Biochemist: The target is the DUF6894 domain-containing protein, and the residue that draws my eye is an aspartate on a strand, a lone negative charge with isoleucine, tyrosine and phenylalanine close by. The binder is a nanobody, and both chains are numbered sequentially from their first residue.
Target sequence: MLRYFFDIRDGTGLYPDEEGLEFPDQRSAEMEAARTLGELARDFAALDDRHDVAIEVRTEDGAVFKAAFIFETRHPRQ
Starting nanobody: QVQLQESGGGLVAAGGSLRLSCAASGNSLTGFSVGWYRQAPGKERELVASISSNDSTNYADSVKGRFTISRDNAKNTVYLAMASLKPEDTAVYYCAAYRYTIKPSEPITVTREEYWGQGTQVTVSS

Co-folded model of the target and the binder:
């Protein structure tokens, strides 16, 4: 078991997870980050602004991985 | 719950200055990011300036160098200092505060809190 911290980043800033949660391995933390990101992206559908949102996952030893939802529009032309 | 109240709006001549205040009650703005938005008649609401929970600032290109956002945690207030005002700055100005709350349960629960003020009118005459 290792403690993973799930920091949230979007266009308004970084929001640190101060408590964290223990997982048996990084794969389990990755699955939790992906699930959490999906919920955040759904919640962002109610906002006026389009936001990228990322979960930046770390341990006490430093950054481990990041997962992000990118909302980008391009105007198709011709 | 956080309640936000803007003040400091009014009528000002072009080239003039105003300082808007966003005072919070009900809870501290510690840990919140705060943004100032504006909406002119017939236009969409747009972000003007923001200050993160870690005091990093960001500005719309149209106001860079003229507007300054700041935070006073002791007064639970965020300010927007506006200088070199132009008629196109005429709008209702709103403050909004945002925070993510992370519950370290299984599964992890993340809630985004978002609070808006009522708005204050800024009118810049030519």
């Amino acid at each position: 078991m290792l403690r993973y911290f799930f920091d949230i980043r979007d266009g308004t800033g970084l929001y640190p997870d101060e408590e964290g949660l223990e997982f048996p391995d990084q794969r389990s933390a990755e699955m939790e980050a992906a699930r959490t990101l999906g919920e955040l992206a759904r919640d962002f559908a109610a906002l006026d602004d389009r936001h990228d949102v990322a979960i930046e996952v770390r341990t006490e030893d430093g950054a481990v991985f990041k997962a992000a939802f990118i909302f980008e529009t391009r105007h198709p032309r011709q | 719950q956080v309640q936000l109240q803007e003040s400091g709006g009014g009528l000002v001549a072009a080239g003039g200055s105003l300082r808007l205040s966003c005072a919070a009650s009900g809870n501290s703005l510690t840990g919140f990011s705060v943004g100032w938005y504006r909406q002119a008649p017939g236009k969409e609401r747009e972000l003007v300036a923001s200050i993160s929970s870690n005091d990093s600032t960001n500005y719309a290109d149209s106001v860079k160098g003229r507007f300054t956002i700041s935070r006073d945690n002791a007064k639970n207030t965020v300010y927007l200092a506006m200088a070199s005002l132009k008629p196109e700055d005429t709008a209702v100005y709103y403050c909004a505060a945002y925070r993510y709350t992370i519950k370290p349960s299984e599964p992890i629960t993340v809630t985004r809190e978002e609070y808006w003020g009522q708005g204050t009118q800024v009118t810049v005459s030519s």

Structural biologist: That aspartate is Asp10. In the starting design, the binder's Tyr100, in CDR3, hydrogen-bonds to it while lying against the target's Ile8, Tyr15 and Phe44. The rest of CDR3 runs on towards a helix carrying Glu32, Arg35, Thr36 and Leu40. All of these structures and outcomes are computed from modelled interfaces; none is measured.

Biochemist: So the starting design is the first incumbent. Take R99Y + I108K + E114F, all in CDR3. What does this candidate do?

Structural biologist: It is a poorer predicted binder, so the incumbent stays. In the incumbent, Ile108 sits against Phe6, Leu21 and Glu32 of the target, and its backbone hydrogen-bonds to Glu32 and Arg35. Arg99 only grazes Tyr15, and Glu114 has no steady contact. The model finds no reliable placement for the new side chains. A charged lysine probably suits the oily patch at Phe6 and Leu21 less well than isoleucine, but the three mutations can't be separated.

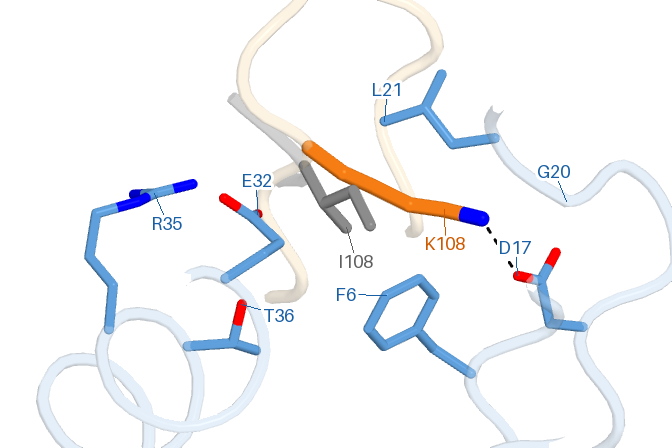
Close-up of I108K, with the old side chain in gray, the new one in orange and target residues including Phe6, Leu21, Glu32 and Arg35 in blue. In every panel, a dashed line is a polar contact in that particular model; the text counts only contacts that most of the models share.

Biochemist: Next is G31A + R99Y + V110L, one mutation in CDR1 and two in CDR3. All three side chains get bigger or change character.

Structural biologist: By the model, this candidate is less likely to bind than the incumbent, which is kept. Val110 nestles against Ile8, Thr36 and Leu40, whereas Gly31 and Arg99 are only marginally in touch with Tyr15. The replacements have no dependable pose, so the contacts don't say which mutation does the harm.

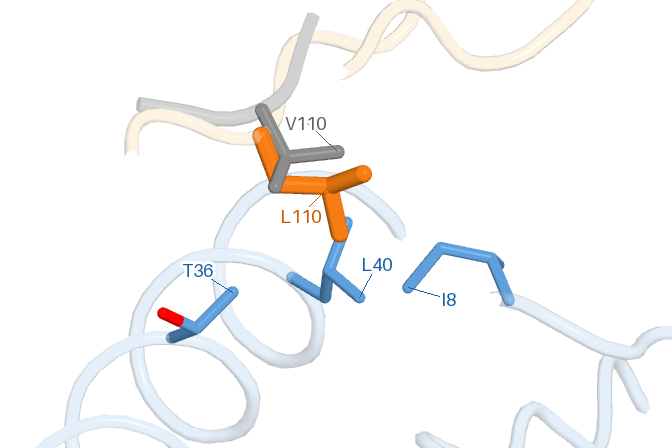
Close-up of V110L, with the target's Ile8, Thr36 and Leu40.

Biochemist: What about P104M + R112Y, two more CDR3 positions?

Structural biologist: The pair is predicted to destabilize the complex, and the incumbent remains. Pro104 rests on Glu19 and Gly20, in a loop of the target, and Arg112 lies along Phe44 on a helix. Neither new side chain is placed with confidence. Methionine offers nothing polar to Glu19, which may count against it, but R112Y could equally be to blame.

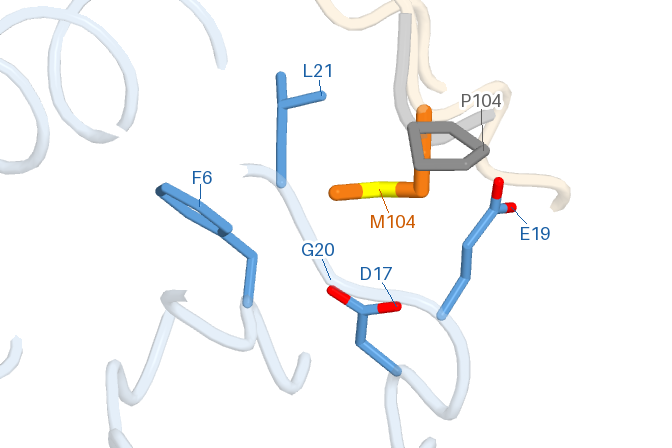
Close-up of P104M, with target residues including Glu19, Gly20 and Leu21.

Biochemist: And S105N + E106N? That swaps a small polar residue and an acid for two asparagines.

Structural biologist: The prediction hardly moves, so the incumbent is retained. Both original residues merely brush Leu21, and both asparagines do the same. Ile108 picks up a contact with Thr36. Side chains this lightly engaged probably have little to lose.

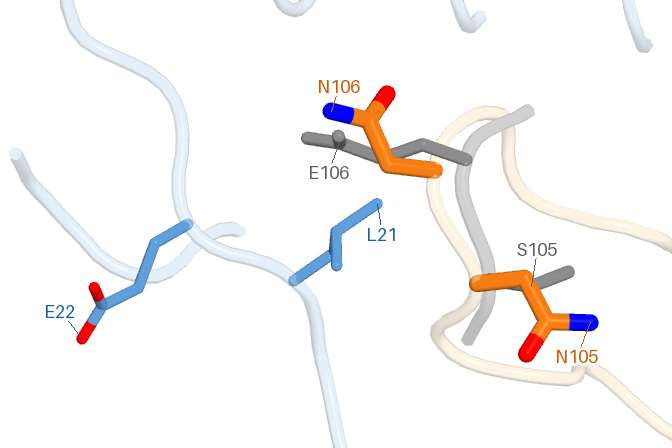
Close-up of S105N and E106N, with the target's Leu21 and Glu22.

Biochemist: Now a candidate that touches the aspartate's partner: Y100N + S105D + P107N.

Structural biologist: It is a poorer predicted binder, and the incumbent holds. Tyr100 gives the starting design both its hydrogen bond to Asp10 and an aromatic face against Ile8, Tyr15 and Phe44. Pro107 leans on Arg35, and Ser105 scarcely meets Leu21. None of the substitutes settles into a trustworthy position. Asparagine is polar but has no ring, so it plausibly fills the space beside Phe44 less well; the other two mutations may contribute.

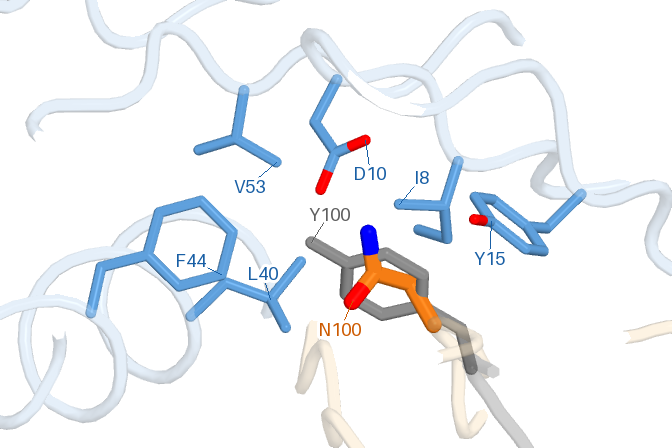
Close-up of Y100N, laid onto the earlier design's pose, with target residues including Ile8, Asp10, Tyr15 and Phe44.

Biochemist: Let's move to CDR2, with S53T + N54E. One adds a methyl group, the other a negative charge.

Structural biologist: This candidate is a far better predicted binder and becomes the incumbent. Ser53 hardly reaches Leu14, and Asn54 has no steady partner. Thr53 shares a backbone-to-backbone hydrogen bond with Thr12, its side chain hydrogen-bonds to the backbone of Leu14, and it lies against Gly13 and Tyr15. Glu54 forms a salt bridge with Arg9. Opposite charges meeting at Arg9 are a likely part of the gain, but the two mutations arrive together and the credit is shared.

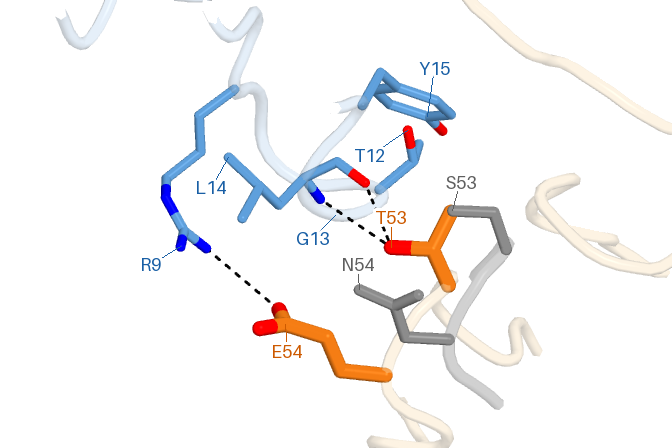
Close-up of S53T and N54E, with the target's Arg9, Thr12, Gly13, Leu14 and Tyr15.

Biochemist: On that new incumbent, consider Y100W + P104T + I108L, all in CDR3.

Structural biologist: The model ranks it level with the incumbent, which stays. Trp100 keeps the hydrogen bond to Asp10 and the contacts with Ile8 and Tyr15, but trades Phe44 for Leu40. Thr104 hydrogen-bonds to Glu19 and to the backbone of Gly20, where proline only made surface contact. Leu108 keeps Ile108's contacts and adds Thr36. These are modest exchanges of like for like, apart from the new polar bonds, and the contacts don't show why those bring no gain here.

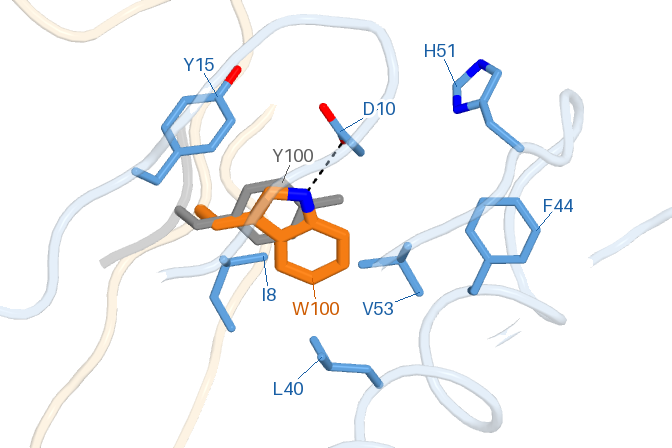
Close-up of Y100W, with target residues including Ile8, Asp10, Tyr15, Leu40 and Phe44.

Biochemist: Then G31Y + S52D + I108T, spread over all three loops?

Structural biologist: It is less likely to bind, by the model, so the incumbent is unchanged. Tyr31 finds Pro16 and Asp52 engages Thr12. Thr108 keeps the backbone hydrogen bonds to Glu32 and Arg35 and adds a side-chain one to Glu32, but it gives up Phe6. Elsewhere, Ile102 loses Tyr15. A short polar side chain probably serves the greasy surface at Phe6 less well, though the three mutations can't be told apart.

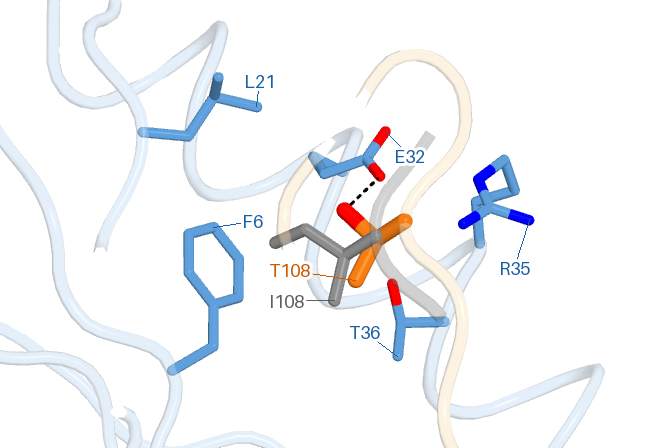
Close-up of I108T, with target residues including Phe6, Leu21, Glu32 and Arg35.

Biochemist: Tryptophan appears again in Y100W + P107R. Here an arginine also arrives near the target's Arg35.

Structural biologist: No real change is predicted, and the incumbent is kept. Trp100 holds on to Asp10, Ile8, Tyr15 and Phe44 and gains Leu40. Arg107 still lies against Arg35, now with two positive charges close together. That repulsion may offset some of what the longer side chain offers.

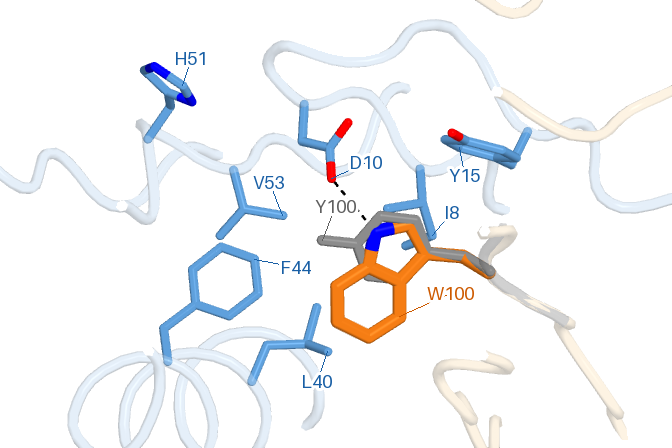
Close-up of Y100W, with target residues including Ile8, Asp10, Tyr15, Leu40 and Phe44.

Biochemist: Back to CDR2 for T53S + E54Y. The first removes a methyl group, the second a charge.

Structural biologist: This candidate is predicted to destabilize the complex badly, so the incumbent stands. Thr53 and Glu54 are the residues that bond to Thr12 and Leu14 and pair with Arg9. With serine and tyrosine there, the model gives no reliable pose. Tyrosine has no negative charge to offer Arg9, which probably matters, but the share due to serine is unknown.

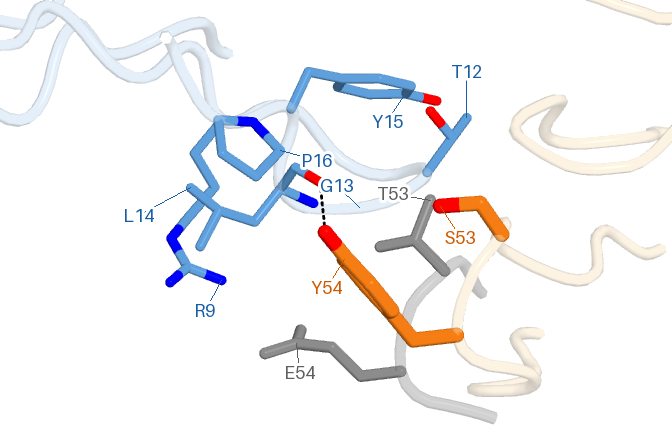
Close-up of T53S and E54Y, with target residues including Arg9, Thr12, Leu14 and Tyr15.

Biochemist: How does S52T + Y100W + V110L fare?

Structural biologist: It comes out about even, and the incumbent remains. Thr52 makes fuller contact with Thr12 than serine does. Trp100 again keeps Asp10 and adds Leu40, and Leu110 retains Ile8 and Leu40 while reaching Thr36. All three replacements resemble what they replace, which fits a flat result.

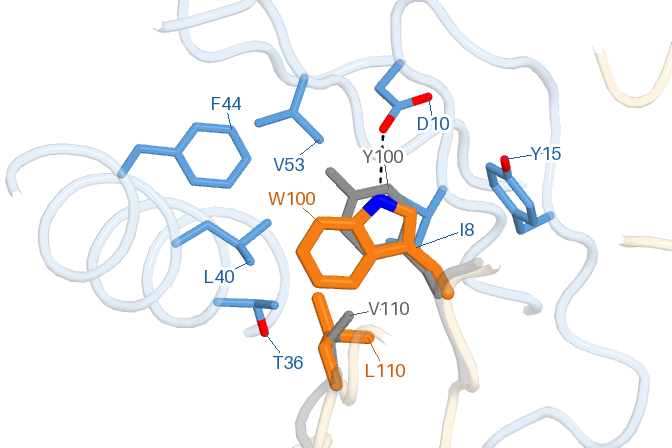
Close-up of Y100W and V110L, with target residues including Ile8, Asp10, Thr36, Leu40 and Phe44.

Biochemist: Consider Y100W + P104T + P107R, a set whose members have each been seen in other company.

Structural biologist: It is a better predicted binder, and it becomes the incumbent. Trp100 keeps Asp10 and spans Ile8, Tyr15, Leu40 and Phe44. Thr104 hydrogen-bonds to Glu19 and to Gly20's backbone, and Arg107 lies along Arg35 despite the like charge. The level candidate Y100W + P107R differs from this one only at position 104, so threonine's polar bonds likely help in this setting. They are no guarantee, since Thr104 brings no gain beside Trp100 and Leu108.

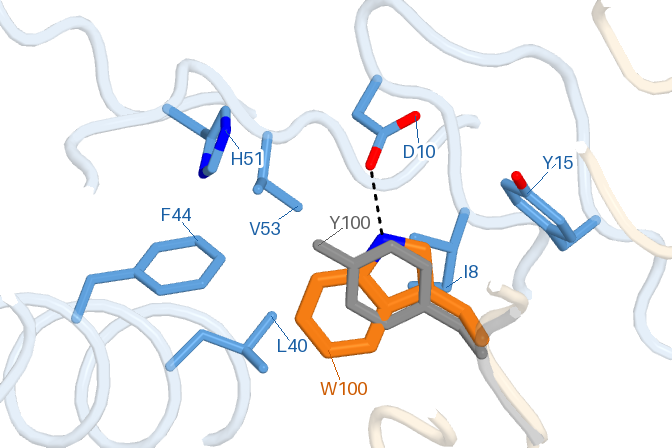
Close-up of Y100W, with target residues including Ile8, Asp10, Tyr15, Leu40 and Phe44.

Biochemist: Against that incumbent, what does Y98P + I108W do at the two ends of the CDR3 contact?

Structural biologist: It is a far poorer predicted binder, so the incumbent stays. Tyr98 hydrogen-bonds to Asp10 and touches Thr12 and Tyr15; Pro98 keeps only a backbone hydrogen bond to Tyr15. Trp108 retains Phe6 and Thr36 and reaches Ile8 and Ile55, but loses its contact with Glu32. Ser33 also drops its hydrogen bonds to Thr12 and Tyr15. Proline has no polar side chain to replace tyrosine's bond, a plausible part of the loss, with tryptophan's share unresolved.

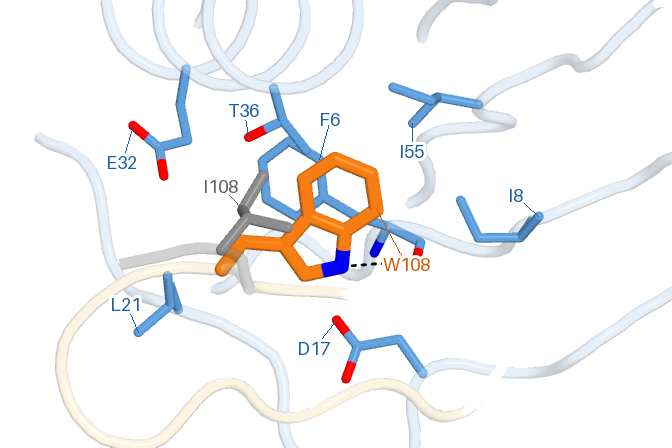
Close-up of I108W, with target residues including Phe6, Ile8, Glu32, Thr36 and Ile55.

Biochemist: T53I + I102V + V110I reshuffles aliphatic side chains and replaces one threonine. Does the model tolerate it?

Structural biologist: It doesn't: the candidate is less likely to bind than the incumbent, which is kept. Ile53 still meets Tyr15 but loses the hydrogen bonds to Thr12 and Leu14, and Glu54's salt bridge with Arg9 disappears too. Val102 keeps Ile8 and Asp17 but no longer reaches Tyr15. Ile110 actually gains Thr36 and Ile55. Isoleucine has no hydroxyl for Leu14's backbone, so position 53 is a reasonable suspect, though not a proven one.

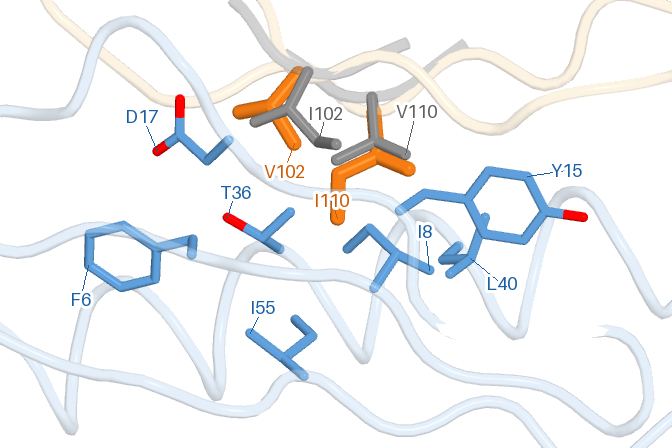
Close-up of I102V and V110I, with target residues including Ile8, Tyr15, Asp17, Thr36 and Ile55.

Biochemist: T53V + V110A is a closer test of the threonine's hydroxyl, since valine has nearly the same shape.

Structural biologist: The pair is predicted to destabilize the complex, and the incumbent holds. Val53 keeps the backbone bond with Thr12 and the contact with Tyr15, but not the side-chain bond to Leu14's backbone. Ala110 only skims Ile8 and Leu40, which valine covers properly. A lost polar bond and a smaller oily surface both fit the result, and nothing here separates them.

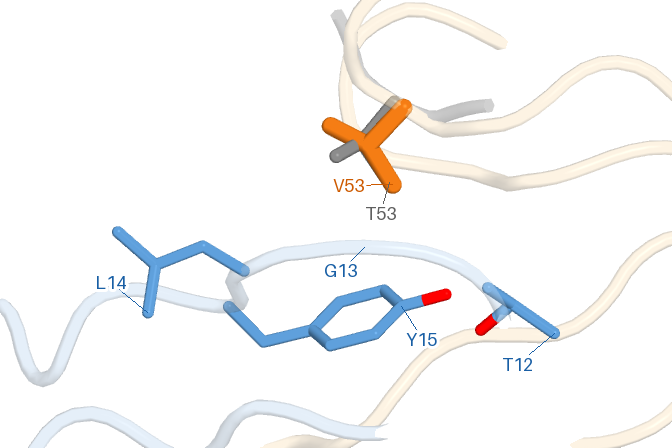
Close-up of T53V, with the target's Thr12, Gly13, Leu14 and Tyr15.

Biochemist: And S52N + I108Y, which puts a large aromatic ring with a hydroxyl at 108?

Structural biologist: It is a poorer predicted binder, so the incumbent is unchanged. That is surprising, because Tyr108 gains hydrogen bonds to Asp17 and to the backbones of Tyr4, Phe6 and Leu21, and keeps its own backbone bonds to Glu32 and Arg35. Asn52 also engages Thr12 more fully. Against this, Ser33 loses its bond to Thr12 and Ile102 loses Tyr15. The contacts don't really explain the ranking.

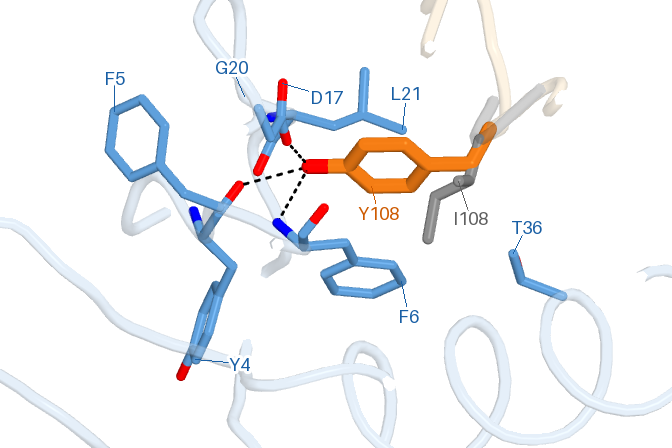
Close-up of I108Y, with target residues including Tyr4, Phe6, Asp17, Gly20 and Leu21.

Biochemist: Now Y98E + I108L. A second acid would sit near Asp10, which looks awkward on paper.

Structural biologist: Yet the model favors it: this is a better predicted binder and the new incumbent. Glu98 keeps contact with Thr12 but gives up tyrosine's hydrogen bond to Asp10 and its touch on Tyr15. Leu108 reproduces Ile108's contacts with Phe6, Glu32 and Thr36, backbone bonds included. Thr104 gains Leu21, while Ser33 loses its hydrogen bonds. More is lost than gained on view, so the contacts leave the improvement unexplained, and the two mutations share it.

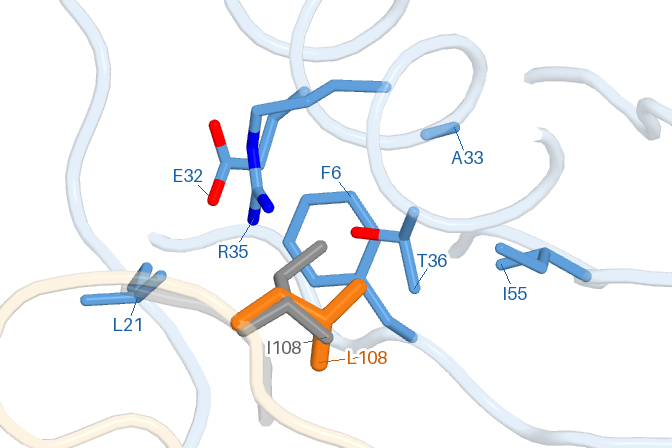
Close-up of I108L, with target residues including Phe6, Leu21, Glu32, Arg35 and Thr36.

Biochemist: From there, G31K + D55G + R112Y alters charge in all three loops. What follows?

Structural biologist: The candidate is less likely to bind, by the model, and the incumbent stays. Lys31 does gain a salt bridge with Glu18. Residue 55 has no steady target contact before or after, and Tyr112 loses arginine's faint touch on Leu47. One new charge pair evidently doesn't rescue the set, and the contacts don't identify the cost.

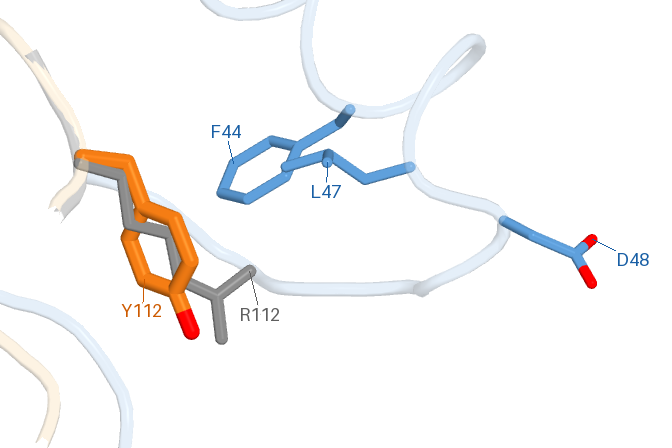
Close-up of R112Y, with the target's Phe44, Leu47 and Asp48.

Biochemist: Consider S52L + S105P + L108F, which brings in two oily side chains and a proline.

Structural biologist: It is a much poorer predicted binder, and the incumbent is retained. Leu52 presses on Thr12, and Pro105 loses the slight contact with Leu21. Phe108 stays near Phe6 and Glu32 and gains Leu21, but loses Thr36 and the backbone hydrogen bonds to Glu32 and Arg35. Losing those bonds is the likeliest visible cause, whichever mutation brings it about.

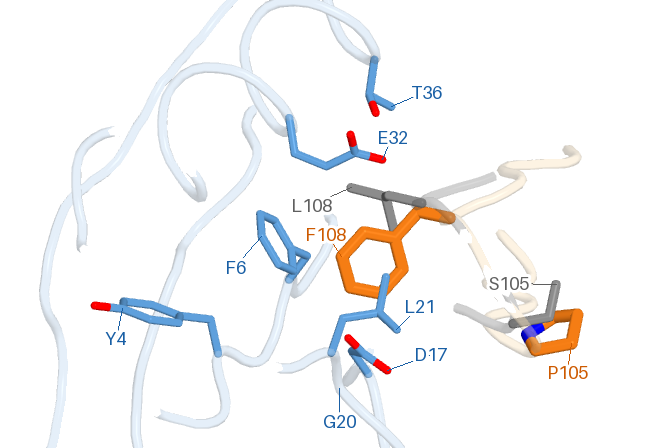
Close-up of L108F and S105P, with target residues including Phe6, Leu21, Glu32 and Thr36.

Biochemist: Which design stands as the overall best?

Structural biologist: The one carrying S53T + N54E + Y98E + Y100W + P104T + P107R + I108L. It is predicted to bind far better than the starting design, with moderate confidence in the modelled interface.
Best design: QVQLQESGGGLVAAGGSLRLSCAASGNSLTGFSVGWYRQAPGKERELVASISTEDSTNYADSVKGRFTISRDNAKNTVYLAMASLKPEDTAVYYCAAERWTIKTSERLTVTREEYWGQGTQVTVSS

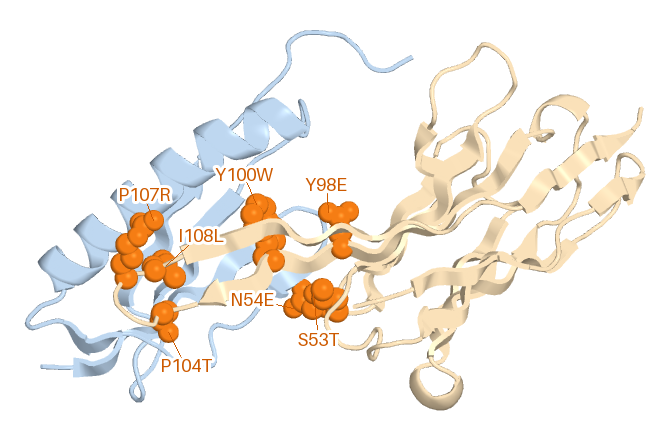
The whole final complex, with the target in pale blue, the binder in pale orange and the side chains that differ from the start as orange spheres.

Biochemist: What, then, does this target want from a binder?

Structural biologist: The predictions favor threonine at 53 and glutamate at 54, to bond with Thr12 and Leu14 and to pair with Arg9. Every departure from that duo sits in a poorer candidate. At 100 they favor a large aromatic that also hydrogen-bonds to Asp10; tyrosine and tryptophan both serve.

Biochemist: And along the helix?

Structural biologist: At 108, isoleucine or leucine suits Phe6 and Thr36 while the backbone holds Glu32 and Arg35. Lysine, threonine, tryptophan, tyrosine and phenylalanine all appear in poorer candidates, though never alone. Position 110 wants a mid-sized aliphatic against Ile8 and Leu40: valine is the safe choice, leucine passes once, and alanine looks too small. Isoleucine at 102 is worth keeping for Ile8, Tyr15 and Asp17.

Biochemist: Where is the advice less certain?

Structural biologist: Threonine at 104 looks useful for Glu19 and Gly20, at least beside Trp100 and Arg107. Arg107 is acceptable despite Arg35, and in the final model it also pairs with Glu39. Glu98 is favored only together with Leu108, for reasons the contacts don't show. What to avoid is trading the polar bonds at 53 and 54 for oily bulk, putting charge at 108, or trusting a new contact by itself: Lys31 and Tyr108 both gain bonds in candidates predicted to be poorer.